The target is the SET domain of human PRDM6, a putative histone-lysine N-methyltransferase.

Target sequence: REVCLCTSTVPGLAYGICAAQRIQQGTWIGPFQGVLLPPEKVQAGAVRNTQHLWEIYDQDGTLQHFIDGGEPSKSSWMRYIRCARHCGEQNLTVVQYRSNIFYRACIDIPRGTELLVWYN

Starting nanobody, numbered sequentially along the chain: EVQLVESGGGLVQPGRSLTLSCAASGFTFRNKRMGWYRQAPGKQRELVALIISDLTFYADSVKGRFTISRDNAKNSIYLQMNSLRPEDTALYYCAKWPRGTGNVSEGYVQYWGQGTQVTVSS

Predicted starting complex, target first:
Amino acid sequence: REVCLCTSTVPGLAYGICAAQRIQQGTWIGPFQGVLLPPEKVQAGAVRNTQHLWEIYDQDGTLQHFIDGGEPSKSSWMRYIRCARHCGEQNLTVVQYRSNIFYRACIDIPRGTELLVWYN
Amino acid sequence: EVQLVESGGGLVQPGRSLTLSCAASGFTFRNKRMGWYRQAPGKQRELVALIISDLTFYADSVKGRFTISRDNAKNSIYLQMNSLRPEDTALYYCAKWPRGTGNVSEGYVQYWGQGTQVTVSS
Repeated sequence: REVCLCTSTVPGLAYGICAAQRIQQGTWIGPFQGVLLPPEKVQAGAVRNTQHLWEIYDQDGTLQHFIDGGEPSKSSWMRYIRCARHCGEQNLTVVQYRSNIFYRACIDIPRGTELLVWYN
Repeated sequence: EVQLVESGGGLVQPGRSLTLSCAASGFTFRNKRMGWYRQAPGKQRELVALIISDLTFYADSVKGRFTISRDNAKNSIYLQMNSLRPEDTALYYCAKWPRGTGNVSEGYVQYWGQGTQVTVSS
């Protein structure tokens, strides 16, 4: 087990994910699991919670589909990993690989540290 | 450096319209996940409208009244606010999220504008 649920250090957020043991720089976490939705369904209001909606782009930069993490029973525990509040606070970066979302440790993450993600 | 500059706020009577603008600089503008938040005094900031690529999303309280749009040539997004009500009174903020990934919760906002005040009263 590499992670655990914890009280988030981000103000206004109740839960976050912390390192249960040291996570080495370069470690990949994922893929983010959720319900695959075509853009038409998202536009038509099929999504109940847009706050956990990931757009997936093809190699040409065209929107291919979304991954909806809004349904807790059908989505990844990664939905609880919080965004860093500013550049430099993060220990994870976002990577889209083969139409999937992964997080990758950008530094060594000590045990007990909350996982925080930032995307450039 | 990234800058988001809102404009177009003001004092208007109920039932009237306003258009807010947010001019962006310091990043590649096309396809970016952007939107509008608002905060009334003593209340939490709430998402009003969101645009992802060409797709638009709205809070239930503004559906049918507000329209978000994007103009890539001007590096700007807009919020057309029709049929304004006193409860729409708030400081309106432009927001930008990371490109292509992440959820759109307030905790994921990458850059905020300074805000433009909208006041709807008789």

All structures and binding outcomes here are computational estimates, and none has been measured.

Round 1 makes the replacements F57N/T101V/Y108A, the first in the binder's CDR2 and the others in CDR3. The starting design is the reference, and it has no reliable pose from which to read contacts. The combination is predicted to weaken binding. The variant cannot be placed reliably either, so the loss of two aromatic rings is only a possible cause.

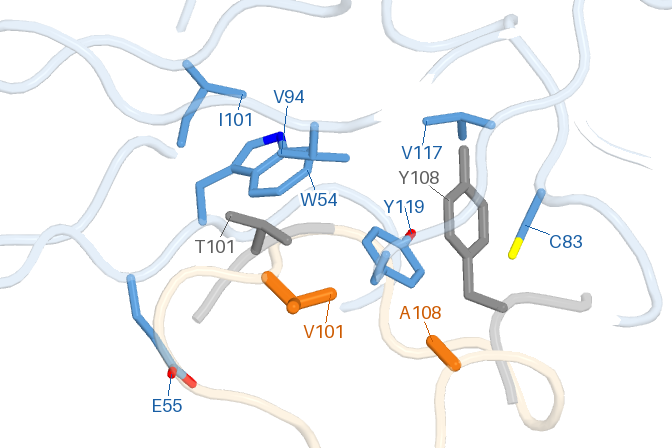
T101V and Y108A near target W54, C83 and Y119, with old side chains in gray, new ones in orange and target residues in blue. In every panel, a dashed line is a polar contact in that particular model; the text counts only contacts that most of the models share.

Round 2 tries G107R, putting a long, positive side chain on a CDR3 glycine with no known partners. My guess from the modelling is that it leaves binding about unchanged. The docking remains uncertain, so this arginine alone does not seem able to anchor the loop.

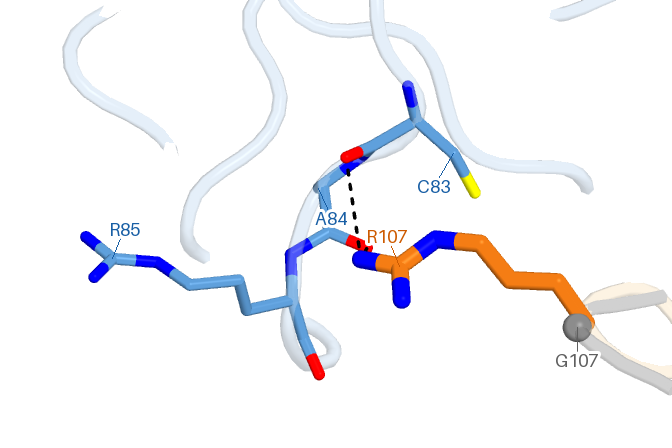
G107R near target C83, A84 and R85, with the old binder laid onto the new pose.

Round 3 changes a polar residue in each CDR, none with established contacts, through N31I/S53F/N103T. Applied to the reference, the set is computed to be binding-neutral. The extra hydrophobic surface brings no convincing binding mode.

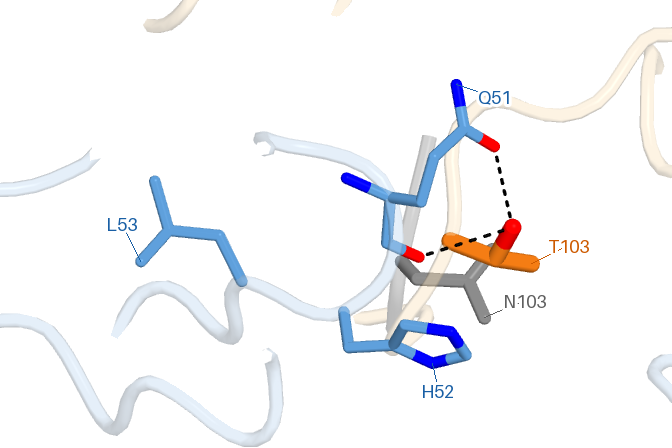
N103T beside target Q51, H52 and L53.

Round 4 tests F57N/P98Y/Q110E, again at positions whose partners are unknown. Introducing these into the binder decreases its predicted affinity, and there is no trustworthy structure to explain why. F57N is shared with round 1, which makes it a suspect, but neither round isolates it.

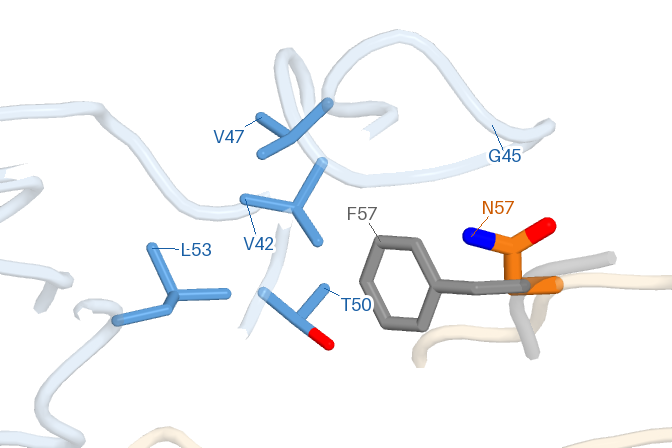
F57N near target V42, V47 and T50.

Round 5 is T101R alone, exchanging a short CDR3 threonine of uncertain role for arginine. It has essentially no effect on predicted binding, and the binder still lacks a well-defined position on the target.

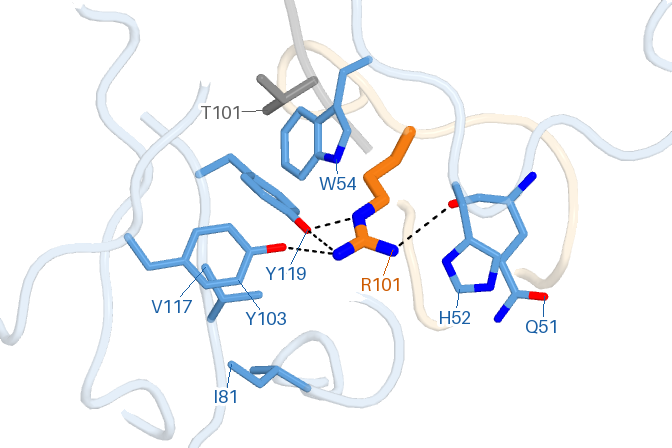
T101R near target Q51, W54 and Y119, with the old binder superimposed on the new pose.

Round 6 tries N103L, swapping a CDR3 amide with no assigned contacts for a hydrophobic group of similar size. I expect from the calculation that binding stays about the same. The pose is still unresolved, and the starting design remains the reference.

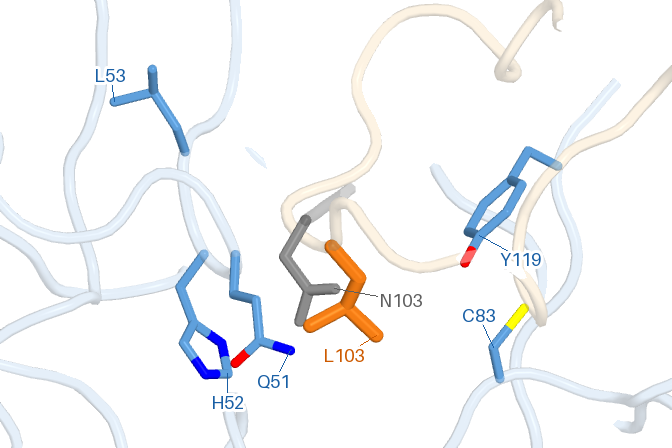
N103L near target Q51, H52 and Y119.

Round 7 puts three large side chains into CDR3 with P98Y/T101R/G102M, replacing small residues that have no dependable contacts. Applied to the reference, this favors predicted binding, and all three replacements are carried forward.

There is now an interface to read. Binder Y98 lies against target W118, Y119 and N120. Binder R101 rests on target W54 and Y119, and hydrogen-bonds to Y119 and the backbone of Q51. Arginine suits such a site because it can lie along aromatic rings while donating hydrogen bonds. Binder M102 covers target L53 and F66, and its main chain hydrogen-bonds to that of L53. Since T101R alone made no difference, the gain seems to need at least one of the other two. Removing a proline and a glycine may also change the shapes the loop prefers.

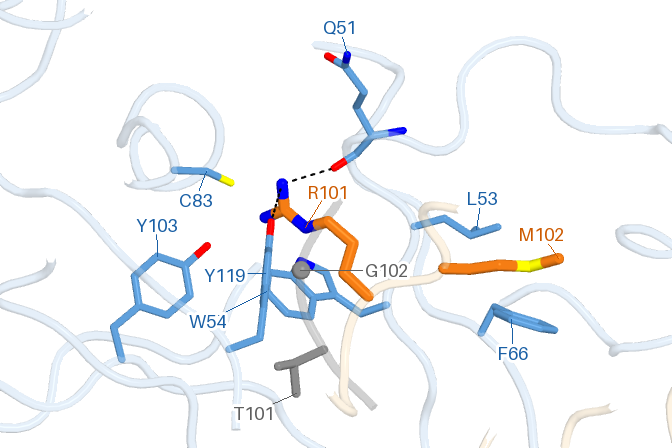
T101R and G102M among target Q51, L53, W54, F66 and Y119.

Round 8 shrinks the same three residues with Y98H/R101T/M102G. In the reference they span the target's aromatic W54, F66, W118 and Y119. These replacements decrease the modelled affinity.

The pose shifts, with binder R33 reaching the backbone of target L53 and binder I52 moving from target Y57 to F66. H98 keeps target W118 and Y119 but loses N120, and T101 holds only target Y119. G102 makes backbone hydrogen bonds to target L53 and W54 but has no side chain to bury. The lost packing is the likely cost, though it cannot be divided among the three.

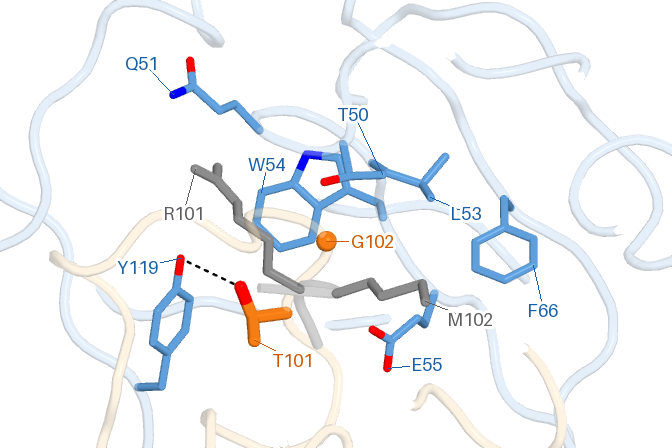
R101T and M102G with target L53, W54, F66 and Y119.

Round 9 is I52V/Y98H/M102G. Binder I52, in CDR2, touches target E55, Y57 and L63, while Y98 sits by target W118 and M102 by target L53 and F66. The set is predicted to weaken binding greatly, and no reliable pose survives. The drop exceeds that of round 8 even though binder R101 is retained, which suggests that trimming CDR2 and CDR3 together removes too much support.

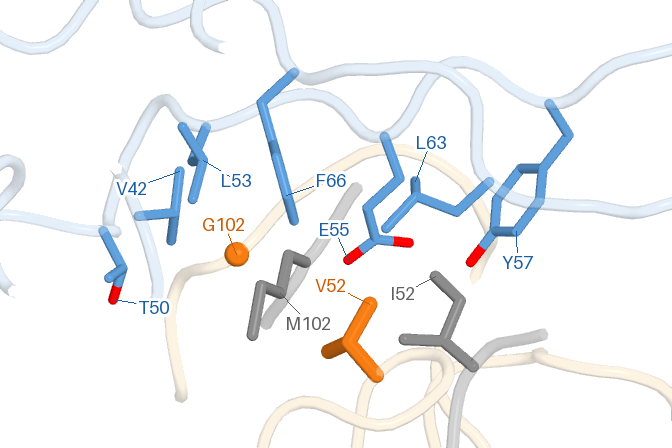
M102G and I52V near target L53, Y57, L63 and F66.

Round 10 tries I52L/L55V/R99Q. Binder I52 has the contacts just described, and L55 meets target P39, Q43 and F66. Binder R99 leans on target Y57 and shares a backbone hydrogen bond with target N120. My reading of the prediction is that binding is about unchanged, so the reference stays.

L52 adds target F66, while V55 retains only target Q43. Q99 hydrogen-bonds to target Y57 but loses the link to N120. These gains and losses may cancel.

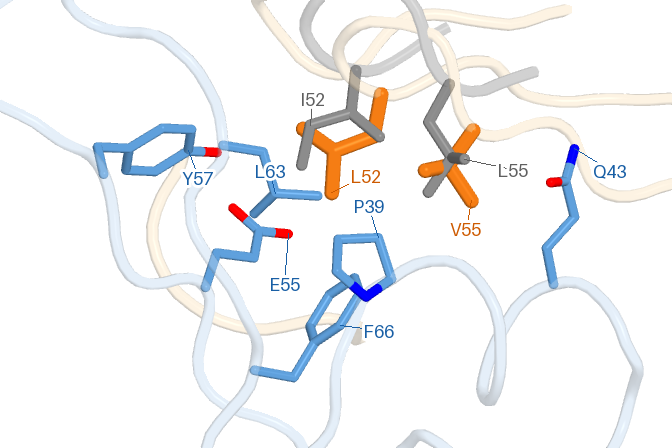
I52L and L55V with target P39, Q43, Y57, L63 and F66.

Round 11 tests S53A/L55V/Q110E. Binder S53 touches target T62 and hydrogen-bonds to the L63 backbone, binder L55 bridges the target's P39 helix and F66, and binder Q110 just grazes target N120. Applied to the reference, the set is binding-neutral in the model.

A53 trades the hydrogen bond for nonpolar contact with target L63. V55 this time keeps all of leucine's partners and adds target V42, and E110 makes no lasting contact. Binder R30 and N31 also rearrange their hydrogen bonds around target G61 and T62, so this polar edge appears adaptable.

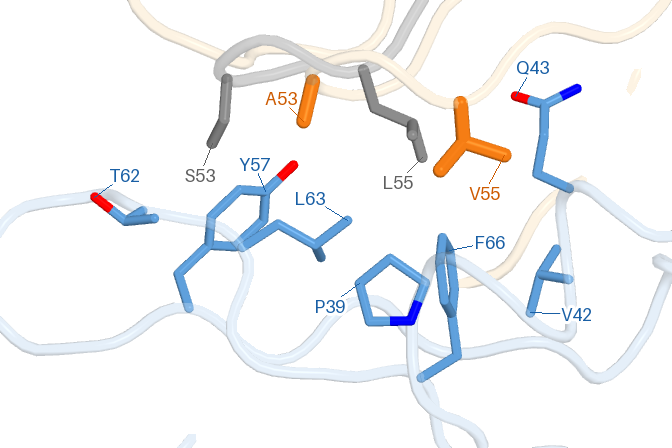
L55V and S53A near target P39, V42, Q43, T62 and L63.

Round 12 isolates M102N, at the methionine that covers target L53 and F66. Introducing it into the binder decreases predicted affinity, and the pose becomes uncertain. Asparagine is shorter and costly to strip of water, so it is probably a poor match for a leucine and a phenylalanine.

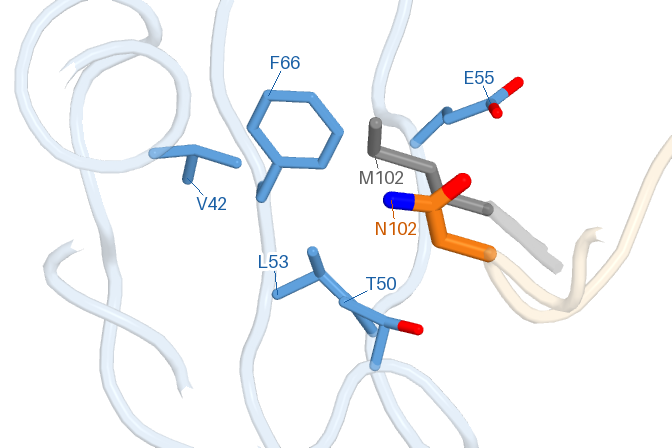
M102N near target T50, L53 and F66.

Round 13 makes the single replacement Y98E, where the binder's ring lies against target W118, Y119 and N120. It sharply weakens computed binding, and the binder can no longer be placed with confidence. The likely reason is that glutamate removes a broad aromatic surface and brings a charge that is hard to bury beside the target's rings.

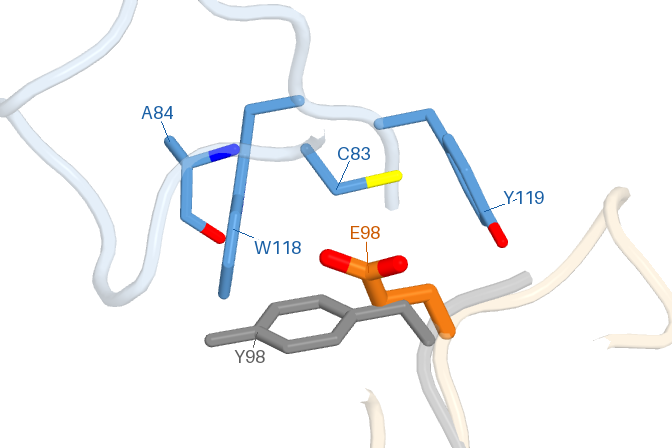
Y98E near target W118 and Y119, with the old binder overlaid on the new pose.

Round 14 is R99V. The arginine's side chain touches target Y57, and its backbone bonds to that of target N120. Going by the model, I expect this to strengthen binding, and it joins the reference.

V99 keeps the backbone hydrogen bond and gives up target Y57, while binder N31 and S53 lose packing against target G61 and T62. The contacts therefore do not explain the gain. Possibly a compact, beta-branched residue steadies an extended backbone here.

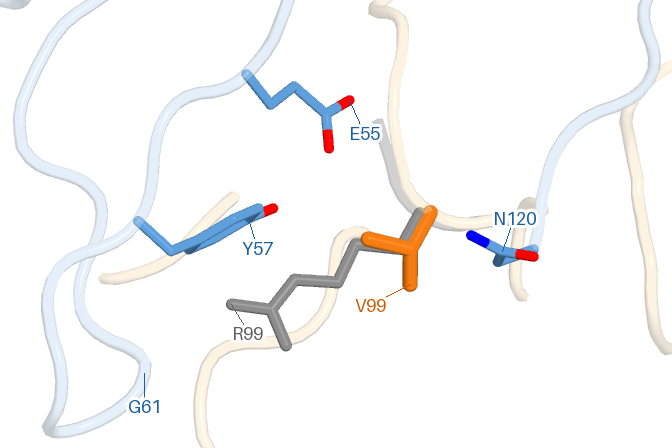
R99V with target E55, Y57, G61 and N120.

Round 15 tries R33K in CDR1, where arginine forms a salt bridge with target E55. Applied to the reference, it is predicted to be binding-neutral, and arginine stays. Lysine preserves the salt bridge and lies against the same glutamate, suggesting that either positive side chain can serve.

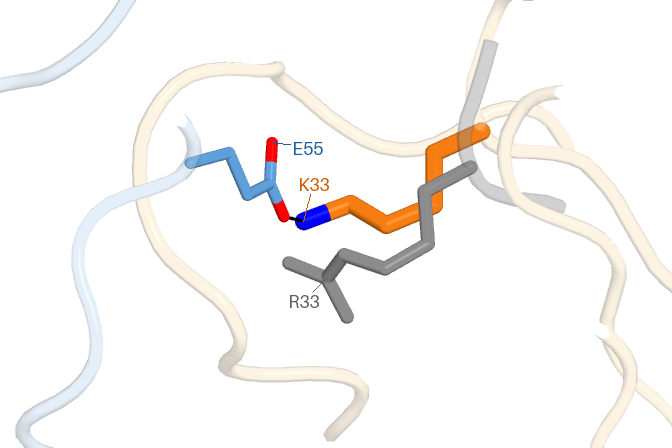
R33K beside target E55.

Round 16 combines I52L/N103L/G107R. Binder I52 contacts target E55, Y57 and L63, whereas N103 only brushes target Q51 and G107 hardly reaches target W118. Introducing the trio increases predicted affinity, and this becomes the reference.

L52 keeps its partners and adds target F66. L103 settles against target Q51 and Y119. R107 runs alongside target R85 and hydrogen-bonds to the backbone of A84 and R85, widening the interface. Each replacement appeared earlier in a neutral round, and none can take sole credit here. Plausibly, binder positions 103 and 107 become useful only once the rest of CDR3 is anchored.

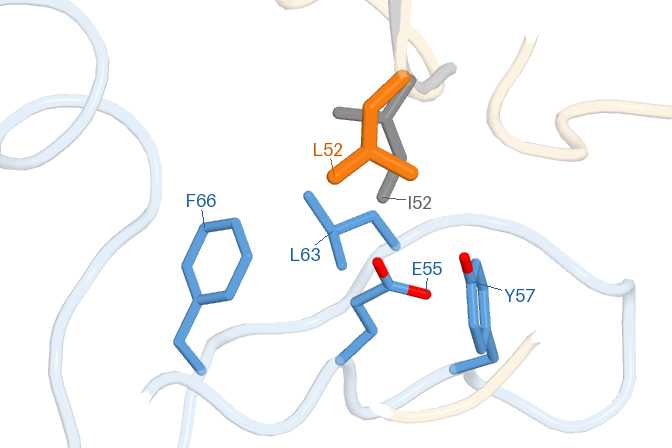
I52L among target E55, Y57, L63 and F66.

Round 17 trims CDR2 with D54S/L55V/F57L. Binder D54 skims target Q43, L55 contacts target P39, Q43, L63 and F66, and F57 rests on target V42. The set has no clear effect on modelled binding and is not kept.

S54 remains marginal, V55 holds target P39 and F66, and L57 only grazes target T50. Binder T56 gains a hydrogen bond to target Q43, which may compensate, or this part of CDR2 may simply tolerate smaller residues.

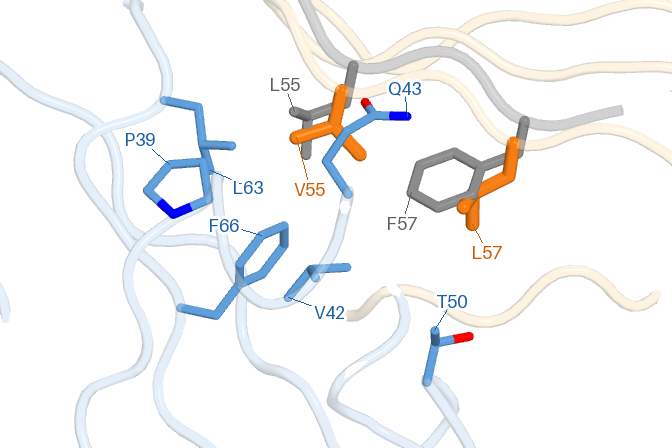
L55V and F57L near target P39, V42, Q43, T50 and F66.

Round 18 tests F57L/V99R/M102F. Binder F57 touches target V42, V99 contacts and backbone-bonds to target N120, and M102 now covers target T50, L53 and F66. My guess, based on the prediction, is that binding is about unchanged, so the reference stands.

F102 reproduces methionine's contacts, consistent with a site that accepts different large hydrophobic groups. R99 regains target Y57, and L57 makes only faint contact. Since valine was favored over arginine in round 14, another replacement may be offsetting that reversal.

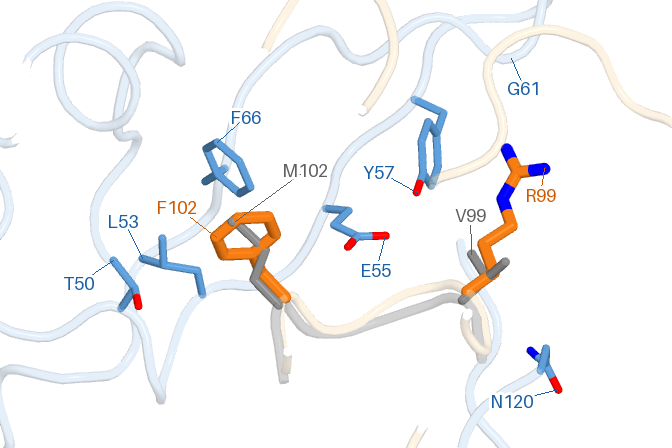
M102F and V99R with target T50, L53, Y57, F66 and N120.

Round 19 restores three starting residues with V99R/M102G/R107G. In the reference these positions engage, respectively, target N120, the target's L53/F66 patch and the target backbone at A84 and R85. Applied to the reference, the set disfavors predicted binding.

R99 again touches target Y57. G102 hydrogen-bonds through its backbone to target T50 and L53 but leaves the patch uncovered, and G107 has no persistent contact. As in round 8, extra backbone bonds seem not to make up for lost side chains, though no single replacement can be blamed.

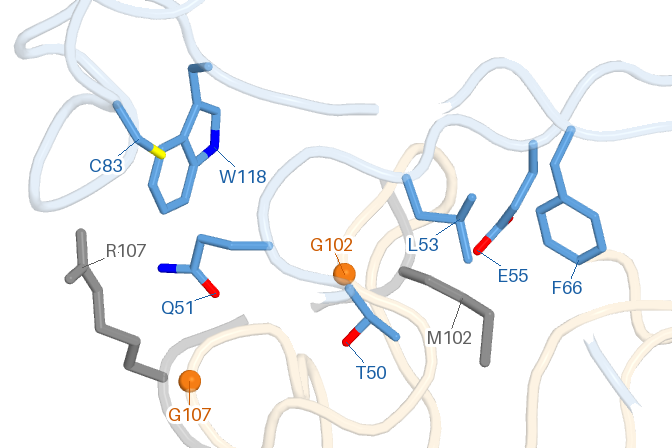
M102G and R107G near target T50, L53, F66, C83 and W118.

The best design overall is the one from round 16, carrying I52L/P98Y/R99V/T101R/G102M/N103L/G107R. It is predicted to bind far better than the start, with moderate confidence in the modelled interface.

Its sequence: EVQLVESGGGLVQPGRSLTLSCAASGFTFRNKRMGWYRQAPGKQRELVALILSDLTFYADSVKGRFTISRDNAKNSIYLQMNSLRPEDTALYYCAKWYVGRMLVSERYVQYWGQGTQVTVSS

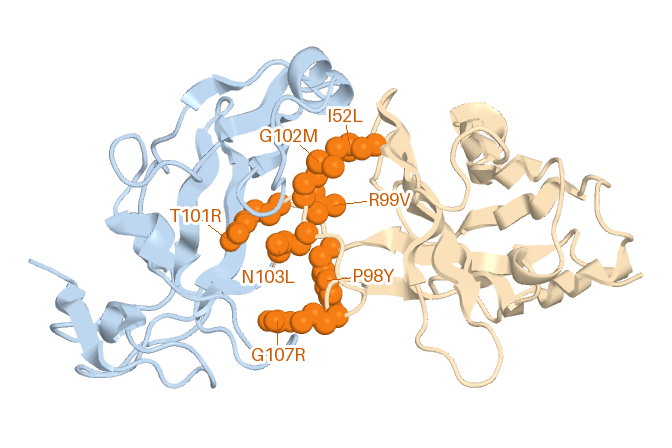
The whole final complex, with the target in pale blue, the binder in pale orange and side chains that differ from the start as orange spheres.

For this target, the predictions favor a CDR3 that covers two patches. Binder position 98 wants an aromatic ring, best tyrosine among those tried, against target W118 and Y119. Position 102 wants a large hydrophobic group, methionine or probably phenylalanine, over target L53 and F66. Between them, valine is preferred to arginine at 99, and binder R101 lies against target W54 and Y119. Main-chain hydrogen bonds tie binder 99, 100 and 102 to target N120, E55 and L53.

Around that core, the predictions favor leucines at binder 52 and 103 together with arginine at 107, and either arginine or lysine at 33 can pair with target E55. Binder positions 53 to 55 and 110 look more forgiving, and 57 appears to accept leucine. The changes to avoid are a negative charge at 98 and a short polar residue at 102. On the less direct evidence of combined replacements, also avoid glycine at 102, asparagine at 57, and shrinking several core side chains at once.